# Tuning a nanobody against a Polaribacter dihydroorotase

The surface this nanobody covers is rich in lysines, with hydrophobic side chains scattered among them. It spans strands, a stretch of helix and a long loop with exposed backbone. The target is a dihydroorotase from Polaribacter, possibly just one domain of it.

Target sequence: MKSYLITVLIVLGSLSLNAQETKIEVKKGDIFEIVKPSGNNYKHINFPRKNIILKKGGVLTNQTVNGKEVIVTKVTKKNNGSTKIKVKPTDGTGFYKVIKSVSINFEEAIKSGEIRVKEDS

Starting nanobody: QVQLQESGGGLVQTGGSLRLSCKASGRIFNSFLMAWSRQAPGKQREFVASILWINDRGYYSGSVKGRFTVSRDNAKETVYLQMNDLKPEDSAVYYCAAEKGGIDDDSDFLSYYWGRGTQVTVSS

Structure prediction before any mutation:
Amino acid sequence: MKSYLITVLIVLGSLSLNAQETKIEVKKGDIFEIVKPSGNNYKHINFPRKNIILKKGGVLTNQTVNGKEVIVTKVTKKNNGSTKIKVKPTDGTGFYKVIKSVSINFEEAIKSGEIRVKEDS
Amino acid sequence: QVQLQESGGGLVQTGGSLRLSCKASGRIFNSFLMAWSRQAPGKQREFVASILWINDRGYYSGSVKGRFTVSRDNAKETVYLQMNDLKPEDSAVYYCAAEKGGIDDDSDFLSYYWGRGTQVTVSS
């Protein structure tokens, strides 16, 4: 049942072509960078509510989240084709100092720029 | 309760090397992240290095990067910290830590098991 979409959609340009869509696949062990939120809060990274973070001794500065390298620990593909991933910081410092892991609505987080692929060769 | 046991500390001259070991039993060794921290007298405990179970990759503080290497031996359930080019400012009690919860733990909040520490003293 896990289909393999390797051949999905690449470019079939019989027609043009204008819409060339690159689908980013994600698997356990992949690394991303968290960037700035797309609004007042991250919309596609599911952090606990701010009052809960503060009650646990966390801090709400973007410096404790923005720029963090994170690794995928779990991938869940939903029936509608969307993907939820669970991630943890690679340095063990936690998001907002106290959050060990969070889930991310992957396709939307990539599209909105809240996370990006860390390409380093 | 002692769930992590550090060893390998001692006295060494500047420029020397030591290898610390951290033995962790079963479930604790399978933590997502194991780390080394250190505390010098009168200072707060600070991060030194970590190693992730999922990719076996080490991550380092800036003060030790390039001199220290963290590694893991699954058969011995032991994490190592190889410390090279030691300097007097590396003198501290070194603690092993393991993130609470196993690889499958769903807890959202960060917490650690800590070892008792091993003293490293670097003389001039």
């Amino acid at each position: 049942m896990k289909s393999y979409l390797i051949t999905v959609l690449i470019v079939l340009g019989s027609l043009s072509l204008n819409a060339q869509e690159t689908k980013i696949e994600v698997k356990k062990g992949d690394i991303f960078e968290i960037v700035k939120p797309s609004g007042n809060n991250y919309k596609h990274i599911n952090f606990p509510r701010k009052n809960i973070i503060l009650k646990k001794g966390g801090v709400l500065t973007n410096q404790t989240v923005n720029g963090k390298e994170v690794i995928v620990t779990k991938v869940t593909k939903k029936n509608n084709g969307s993907t939820k991933i669970k991630v943890k910081p690679t340095d063990g410092t936690g998001f907002y100092k106290v959050i060990k892991s969070v889930s991310i609505n992957f396709e939307e987080a990539i599209k909105s720029g809240e996370i990006r692929v860390k390409e380093d060769s | 309760q002692v769930q992590l046991q550090e060893s390998g500390g001692g006295l060494v001259q500047t420029g020397g090397s030591l290898r610390l070991s951290c033995k962790a039993s079963g479930r604790i060794f399978n933590s997502f992240l194991m780390a080394w921290s250190r505390q010098a007298p009168g200072k707060q405990r600070e991060f030194v290095a970590s190693i992730l179970w999922i990719n076996d990759r080490g991550y380092y503080s800036g003060s030790v990067k390039g001199r220290f290497t963290v590694s893991r031996d699954n058969a011995k359930e032991t994490v190592y910290l190889q410390m090279n080019d030691l300097k007097p400012e590396d003198s501290a009690v070194y603690y092993c830590a393991a993130e609470k919860g196993g690889i499958d733990d769903d807890s959202d909040f960060l917490s650690y098991y800590w070892g008792r520490g091993t003293q490293v003293t670097v003389s001039s």

Nothing here was tested at the bench: every structure and every effect on binding is a model's prediction. Numbering runs sequentially along each chain and follows no antibody scheme. Target residues are labelled as such, and all others belong to the binder. Each mutant is built from and compared with the incumbent, the best design so far.

## CDR3 along the target's long loop

The first mutant, L110F in CDR3, underperforms in silico. L110 rests against target T93 and K100, and its backbone hydrogen-bonds to that of target V98. With phenylalanine, the binder cannot be placed reliably. A rigid ring may fit poorly where the main chains run so close.

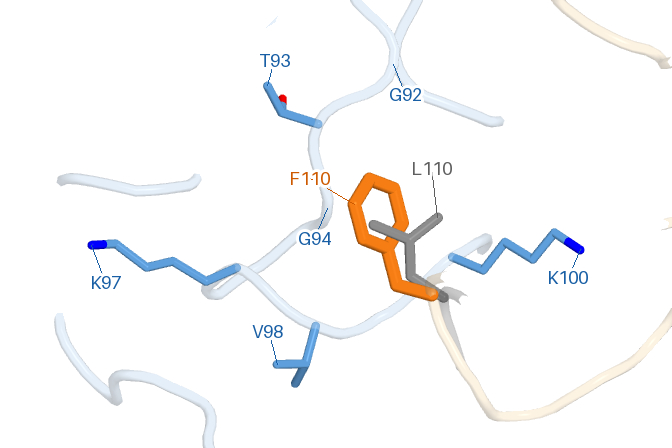
L110F near target T93, V98 and K100, with the old side chain gray, the new one orange and target residues blue. Throughout, dashed lines are the polar contacts of just the one model drawn; the text goes by what most predictions agree on, which may be fewer bonds.

Combining L33F in CDR1, I54V in CDR2 and L110I is expected to hurt. In the incumbent, L33 touches target G92, while I54 lies against target K28 and I71. The mutant's binding mode is uncertain, so the added ring, the shortened side chain and the shifted branch all remain suspects.

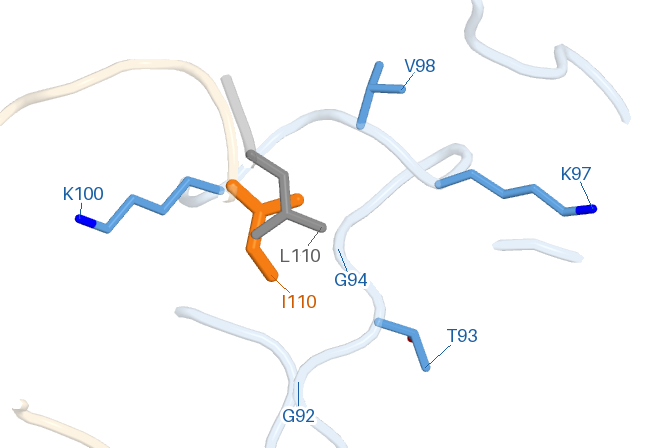
L110I beside target G92, T93, V98 and K100.

S107I, in CDR3, performs about the same in silico and is not kept. The serine only grazes target K100 and S101. Isoleucine reaches target P48, but the salt bridge from D105 to target K100 disappears, so gain and loss may cancel.

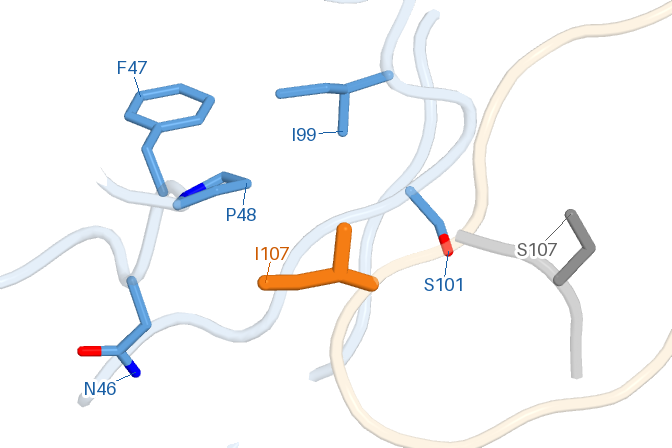
S107I near target P48, I99 and S101, with the old binder laid onto the new pose.

A mutant with R57I in CDR2 and E99Y and L110W in CDR3 is expected to be a weaker binder. R57 hardly meets target I31, but E99 forms a salt bridge with target K88, which tyrosine cannot supply. That loss or the bulk of tryptophan could matter, though no trustworthy pose emerges to settle it.

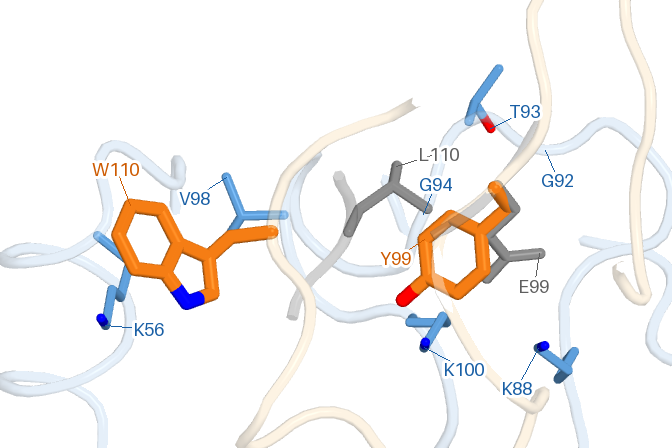
L110W and E99Y near target K88, T93, V98 and K100, with the mutant laid onto the earlier design's pose.

S107H together with L110F underperforms in silico, and again the model cannot position the binder with confidence. Since L110F hurts by itself, the simplest reading is that histidine at the lightly engaged position 107 does not compensate for it.

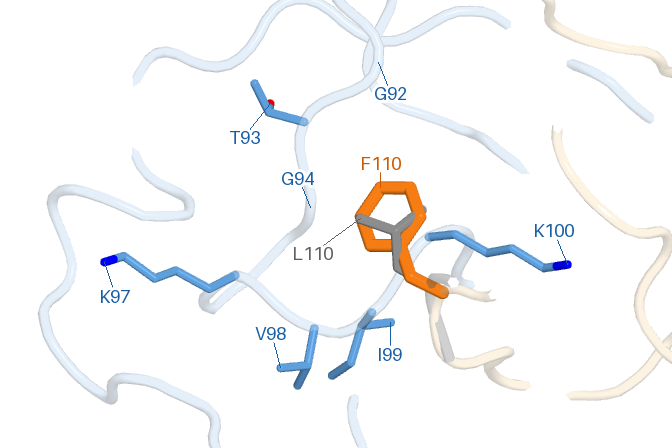
L110F beside target T93, V98, I99 and K100.

D108N, also in CDR3, is expected to make little difference, and the incumbent stands. Both aspartate and asparagine hydrogen-bond to target K100, backbone to backbone. The negative charge here seems dispensable, even on a lysine-rich surface.

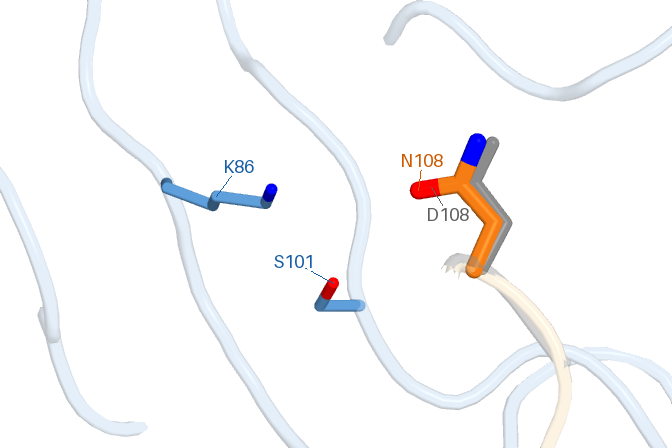
D108N with target K86 and S101.

L110Y is expected to hurt. Leucine's fit against target T93 and K100 gives way to an unresolved binding mode. Tyrosine and phenylalanine have now each been tried alone with the same result, which suggests that the ring they share is the problem.

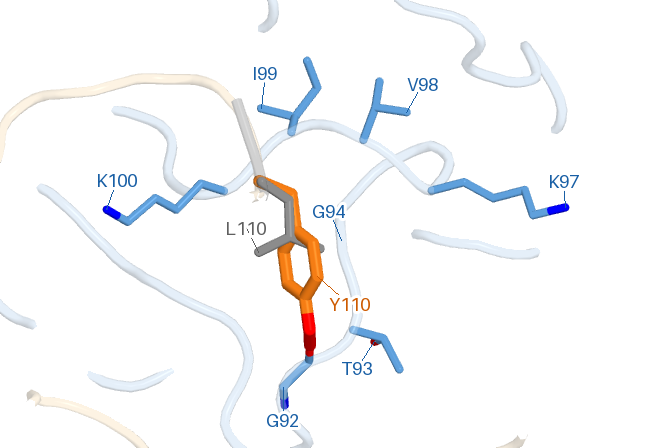
L110Y among target T93, G94, V98 and K100.

The pair E99D and D108P outperforms the starting design in silico. The shorter acid at 99 exchanges its salt bridge with target K88 for one with target K100. Proline keeps the backbone bond to target K100 and may stiffen CDR3 in a useful shape.

Elsewhere, D104 pairs with target K28 and D105 gains a backbone hydrogen bond to target K88, while the binder's own K100 loses its backbone bond to target K100. The loop appears to resettle, though neither swap can take sole credit. Both enter the new incumbent.

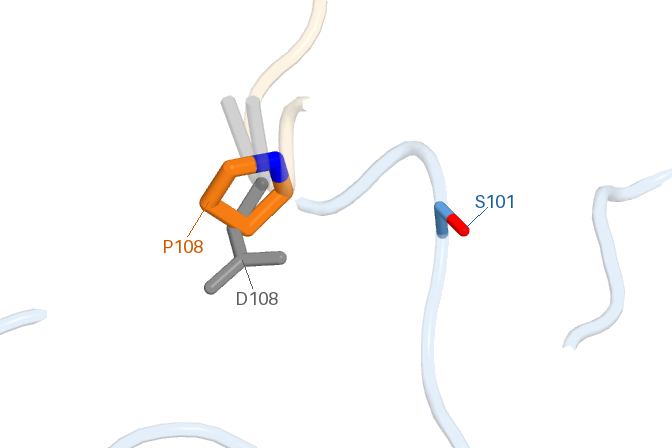
D108P next to target S101.

## CDR1 and CDR3 across the strands and helix

With F32W and L33F in CDR1, plus L110K, the design is expected to be a much weaker binder. F32 had covered target I71, T73 and K88, and L33 had met target G92. The mutant has no dependable pose. Larger rings may crowd CDR1, and lysine at 110 would bring a positive charge near target K100, but these effects cannot be separated.

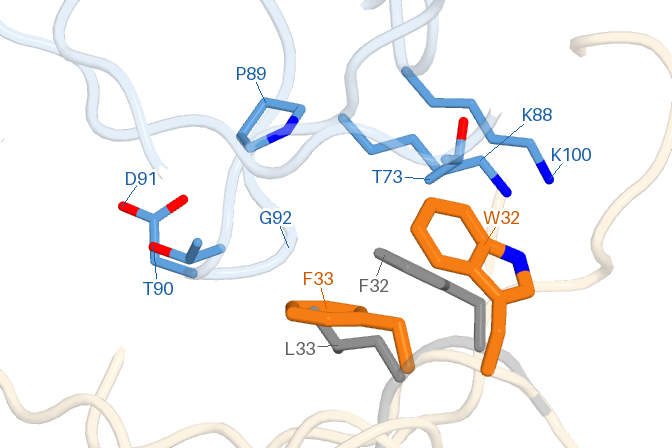
F32W and L33F near target T73, K88 and G92, with the mutant laid onto the earlier design's pose.

D105F, D106Y and L110I, all in CDR3, together underperform badly in silico. In the incumbent, D105 forms a salt bridge with target K100, and D106 with target K74 and K86. Removing both acids plausibly spoils the charge match. However, the new complex is too uncertain to inspect, and isoleucine at 110 may contribute.

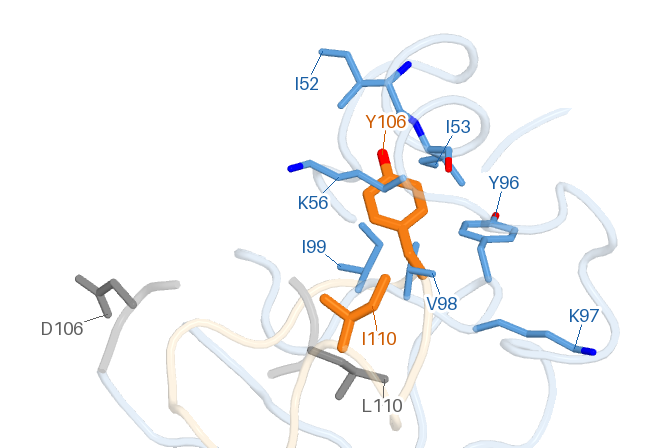
L110I and D106Y with target I52, K56, V98 and I99, the mutant being laid onto the earlier design's pose.

The CDR3 swaps G102S, I103F and F109W are together expected to help. G102 only brushed target K88, whereas S102 makes a backbone hydrogen bond to it. F103 also bonds to target K88 and spreads beyond isoleucine's contact with target K28 onto I71 and T73, while I54 loses touch with target I71.

W109 keeps phenylalanine's contacts with target I52 and K56 in the helix and V98 and I99 in the loop, and adds target P48. These patches seem broad enough to reward larger rings, although no swap is tested separately. All three are carried forward.

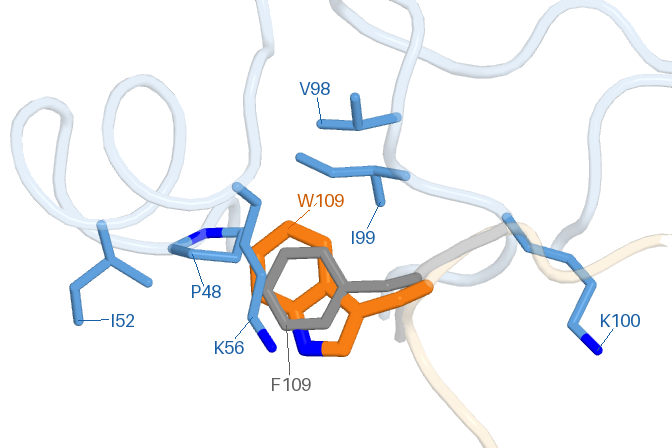
F109W against target P48, I52, K56, V98 and I99.

D104P is expected to hurt severely. Aspartate at this CDR3 position forms a salt bridge with target K28, and with proline the binder's placement becomes unreliable. Proline removes the charge and also restricts the backbone, and either could account for the result.

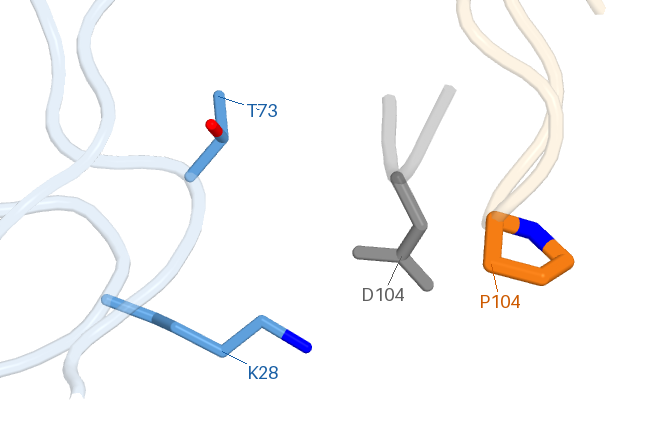
D104P near target K28 and T73, with the mutant laid onto the earlier design's pose.

## CDR2 and the flanks of CDR3

Y59R, in CDR2, is expected to give a stronger binder. Tyrosine lies against target E69, T90 and D91. Arginine preserves those contacts and adds a salt bridge to target E69, which suits this acidic patch. The gain apparently outweighs the like charge of nearby target K118, and this mutant becomes the incumbent.

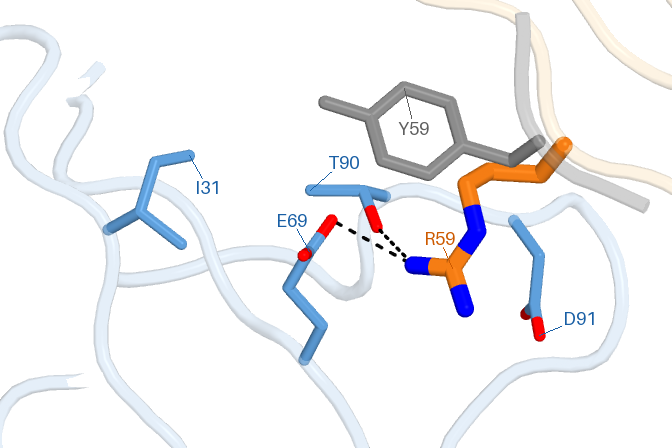
Y59R with target I31, E69, T90 and D91.

K100S, in the binder's CDR3, underperforms by a wide margin in silico. The lysine has no persistent target contact, and serine merely skims target K100. Y112 gains contact with target G92, while framework F47 leaves target T93 and R59 leaves target T90. These shifts hardly explain so large a drop; perhaps the lysine supports the loop's shape.

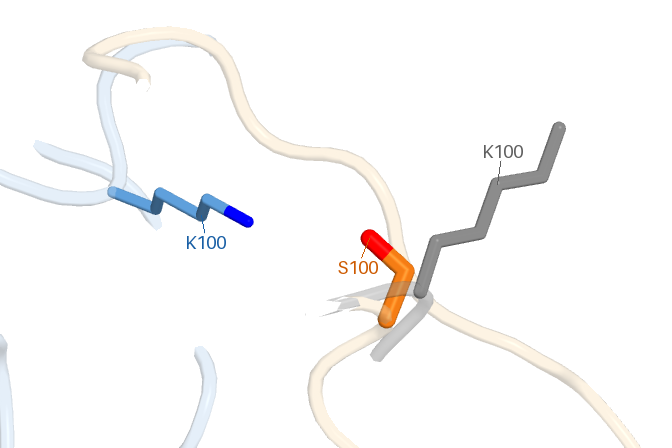
Binder K100S beside target K100.

Y112L, near the end of CDR3, outperforms the incumbent in silico and replaces it. Tyrosine's hydrogen bond to the backbone of target G92 is lost, and leucine scarcely reaches that residue. Any benefit therefore seems indirect. L110 moves off target G94 to settle against G92 and T93, and R57 gains a salt bridge with target D120, although R59 loses target D91. A smaller side chain may let its neighbours sit better.

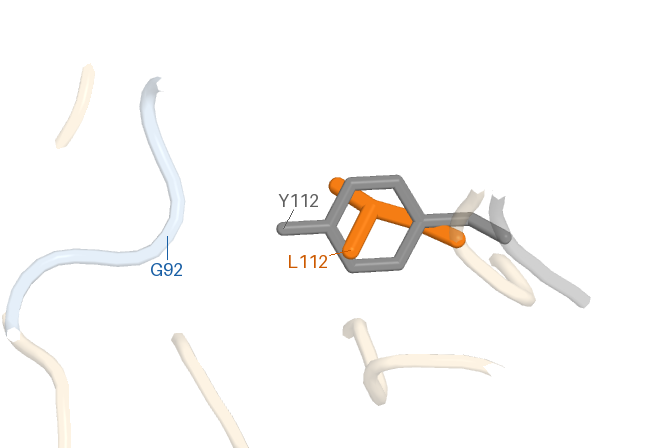
Y112L next to target G92.

D56G, in CDR2, is expected to leave binding roughly unchanged and is set aside. Neither residue holds a lasting contact with the target. Nearby, L52 picks up target I71 while R57 loses its salt bridge with target D120, which may be an even trade.

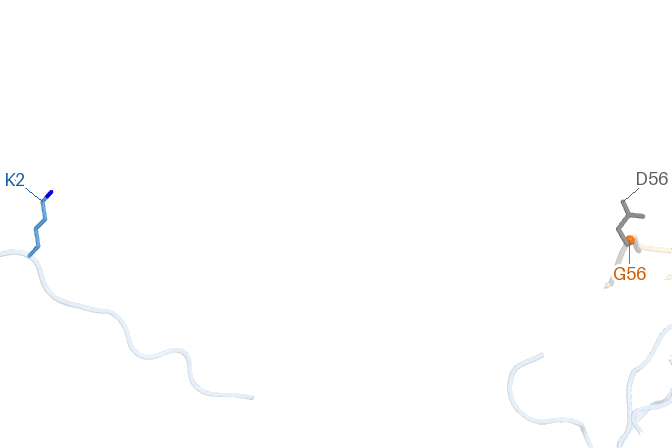
D56G with target K2.

Making W53S, D56G and G58T together in CDR2 is expected to help. None of these positions engages the target consistently, before or after. Instead, R57 comes to rest on target I31, R59 regains target D91, and D106 switches its salt bridge from target K74 to K86.

A reshaped CDR2 may present its arginines better. Because D56G alone is neutral, the gain presumably needs at least one of the other swaps. All three join the incumbent.

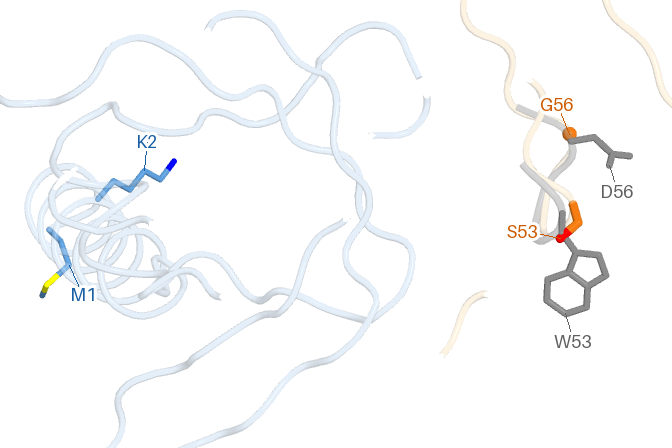
W53S and D56G with target M1 and K2.

L52A in CDR2 with P108I in CDR3 is expected to make a far weaker binder. Alanine gives up leucine's contact with target T90, while isoleucine retains proline's backbone bonds to target K100 and S101. L33 slides from target G92 to T90, and D105 trades its backbone bond to target K88 for a salt bridge. A gap at 52, a looser CDR3 or both could be responsible.

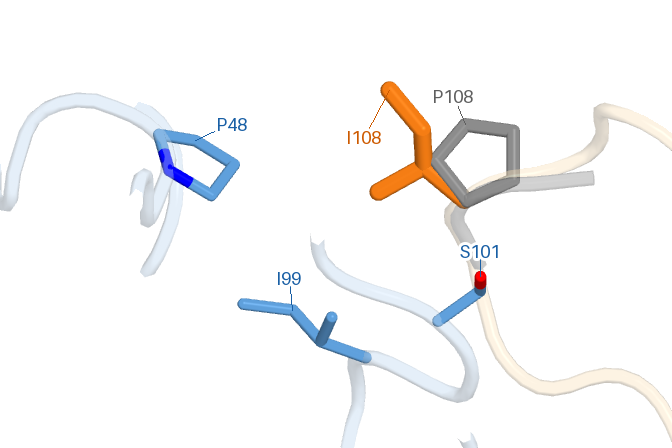
P108I near target P48, I99 and S101.

## The whole interface

The best design overall is the incumbent carrying W53S, D56G, G58T, Y59R, E99D, G102S, I103F, D108P, F109W and Y112L. It far outperforms the starting nanobody in silico, and its interface is predicted with confidence.

Final nanobody: QVQLQESGGGLVQTGGSLRLSCKASGRIFNSFLMAWSRQAPGKQREFVASILSINGRTRYSGSVKGRFTVSRDNAKETVYLQMNDLKPEDSAVYYCAADKGSFDDDSPWLSLYWGRGTQVTVSS

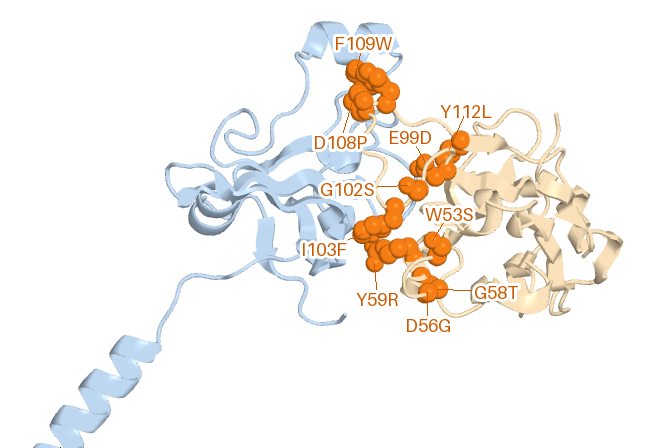
The final complex, with the target pale blue, the binder pale orange and side chains that differ from the start as orange spheres.

The predictions favor a CDR3 that answers the target's lysines with acids: D99 and D105 for target K100, D104 for target K28, and D106 for target K86. CDR2 meets the opposite charge, with arginines at 57 and 59 pairing with target E69.

The favored design places large rings on the broad hydrophobic patches, with F103 over target I71 and T73, and W109 across target P48, I52, V98 and I99. F32, L33, F47 and L52 fill out the contact from target I71 to the loop around T90. Backbone hydrogen bonds tie positions 102, 103 and 105 to target K88, P108 to target K100 and S101, and L110 to target V98.

The models prefer leucine to tyrosine at 112. They also favor keeping leucine at 110, where phenylalanine and tyrosine each hurt and no mutant with another replacement matches its incumbent. Proline at 104 and serine at binder position 100 are best avoided. With less certainty, because they appear only in combinations, the same goes for enlarging F32 or L33, removing the acids at 105 and 106, and trimming L52 while giving up P108.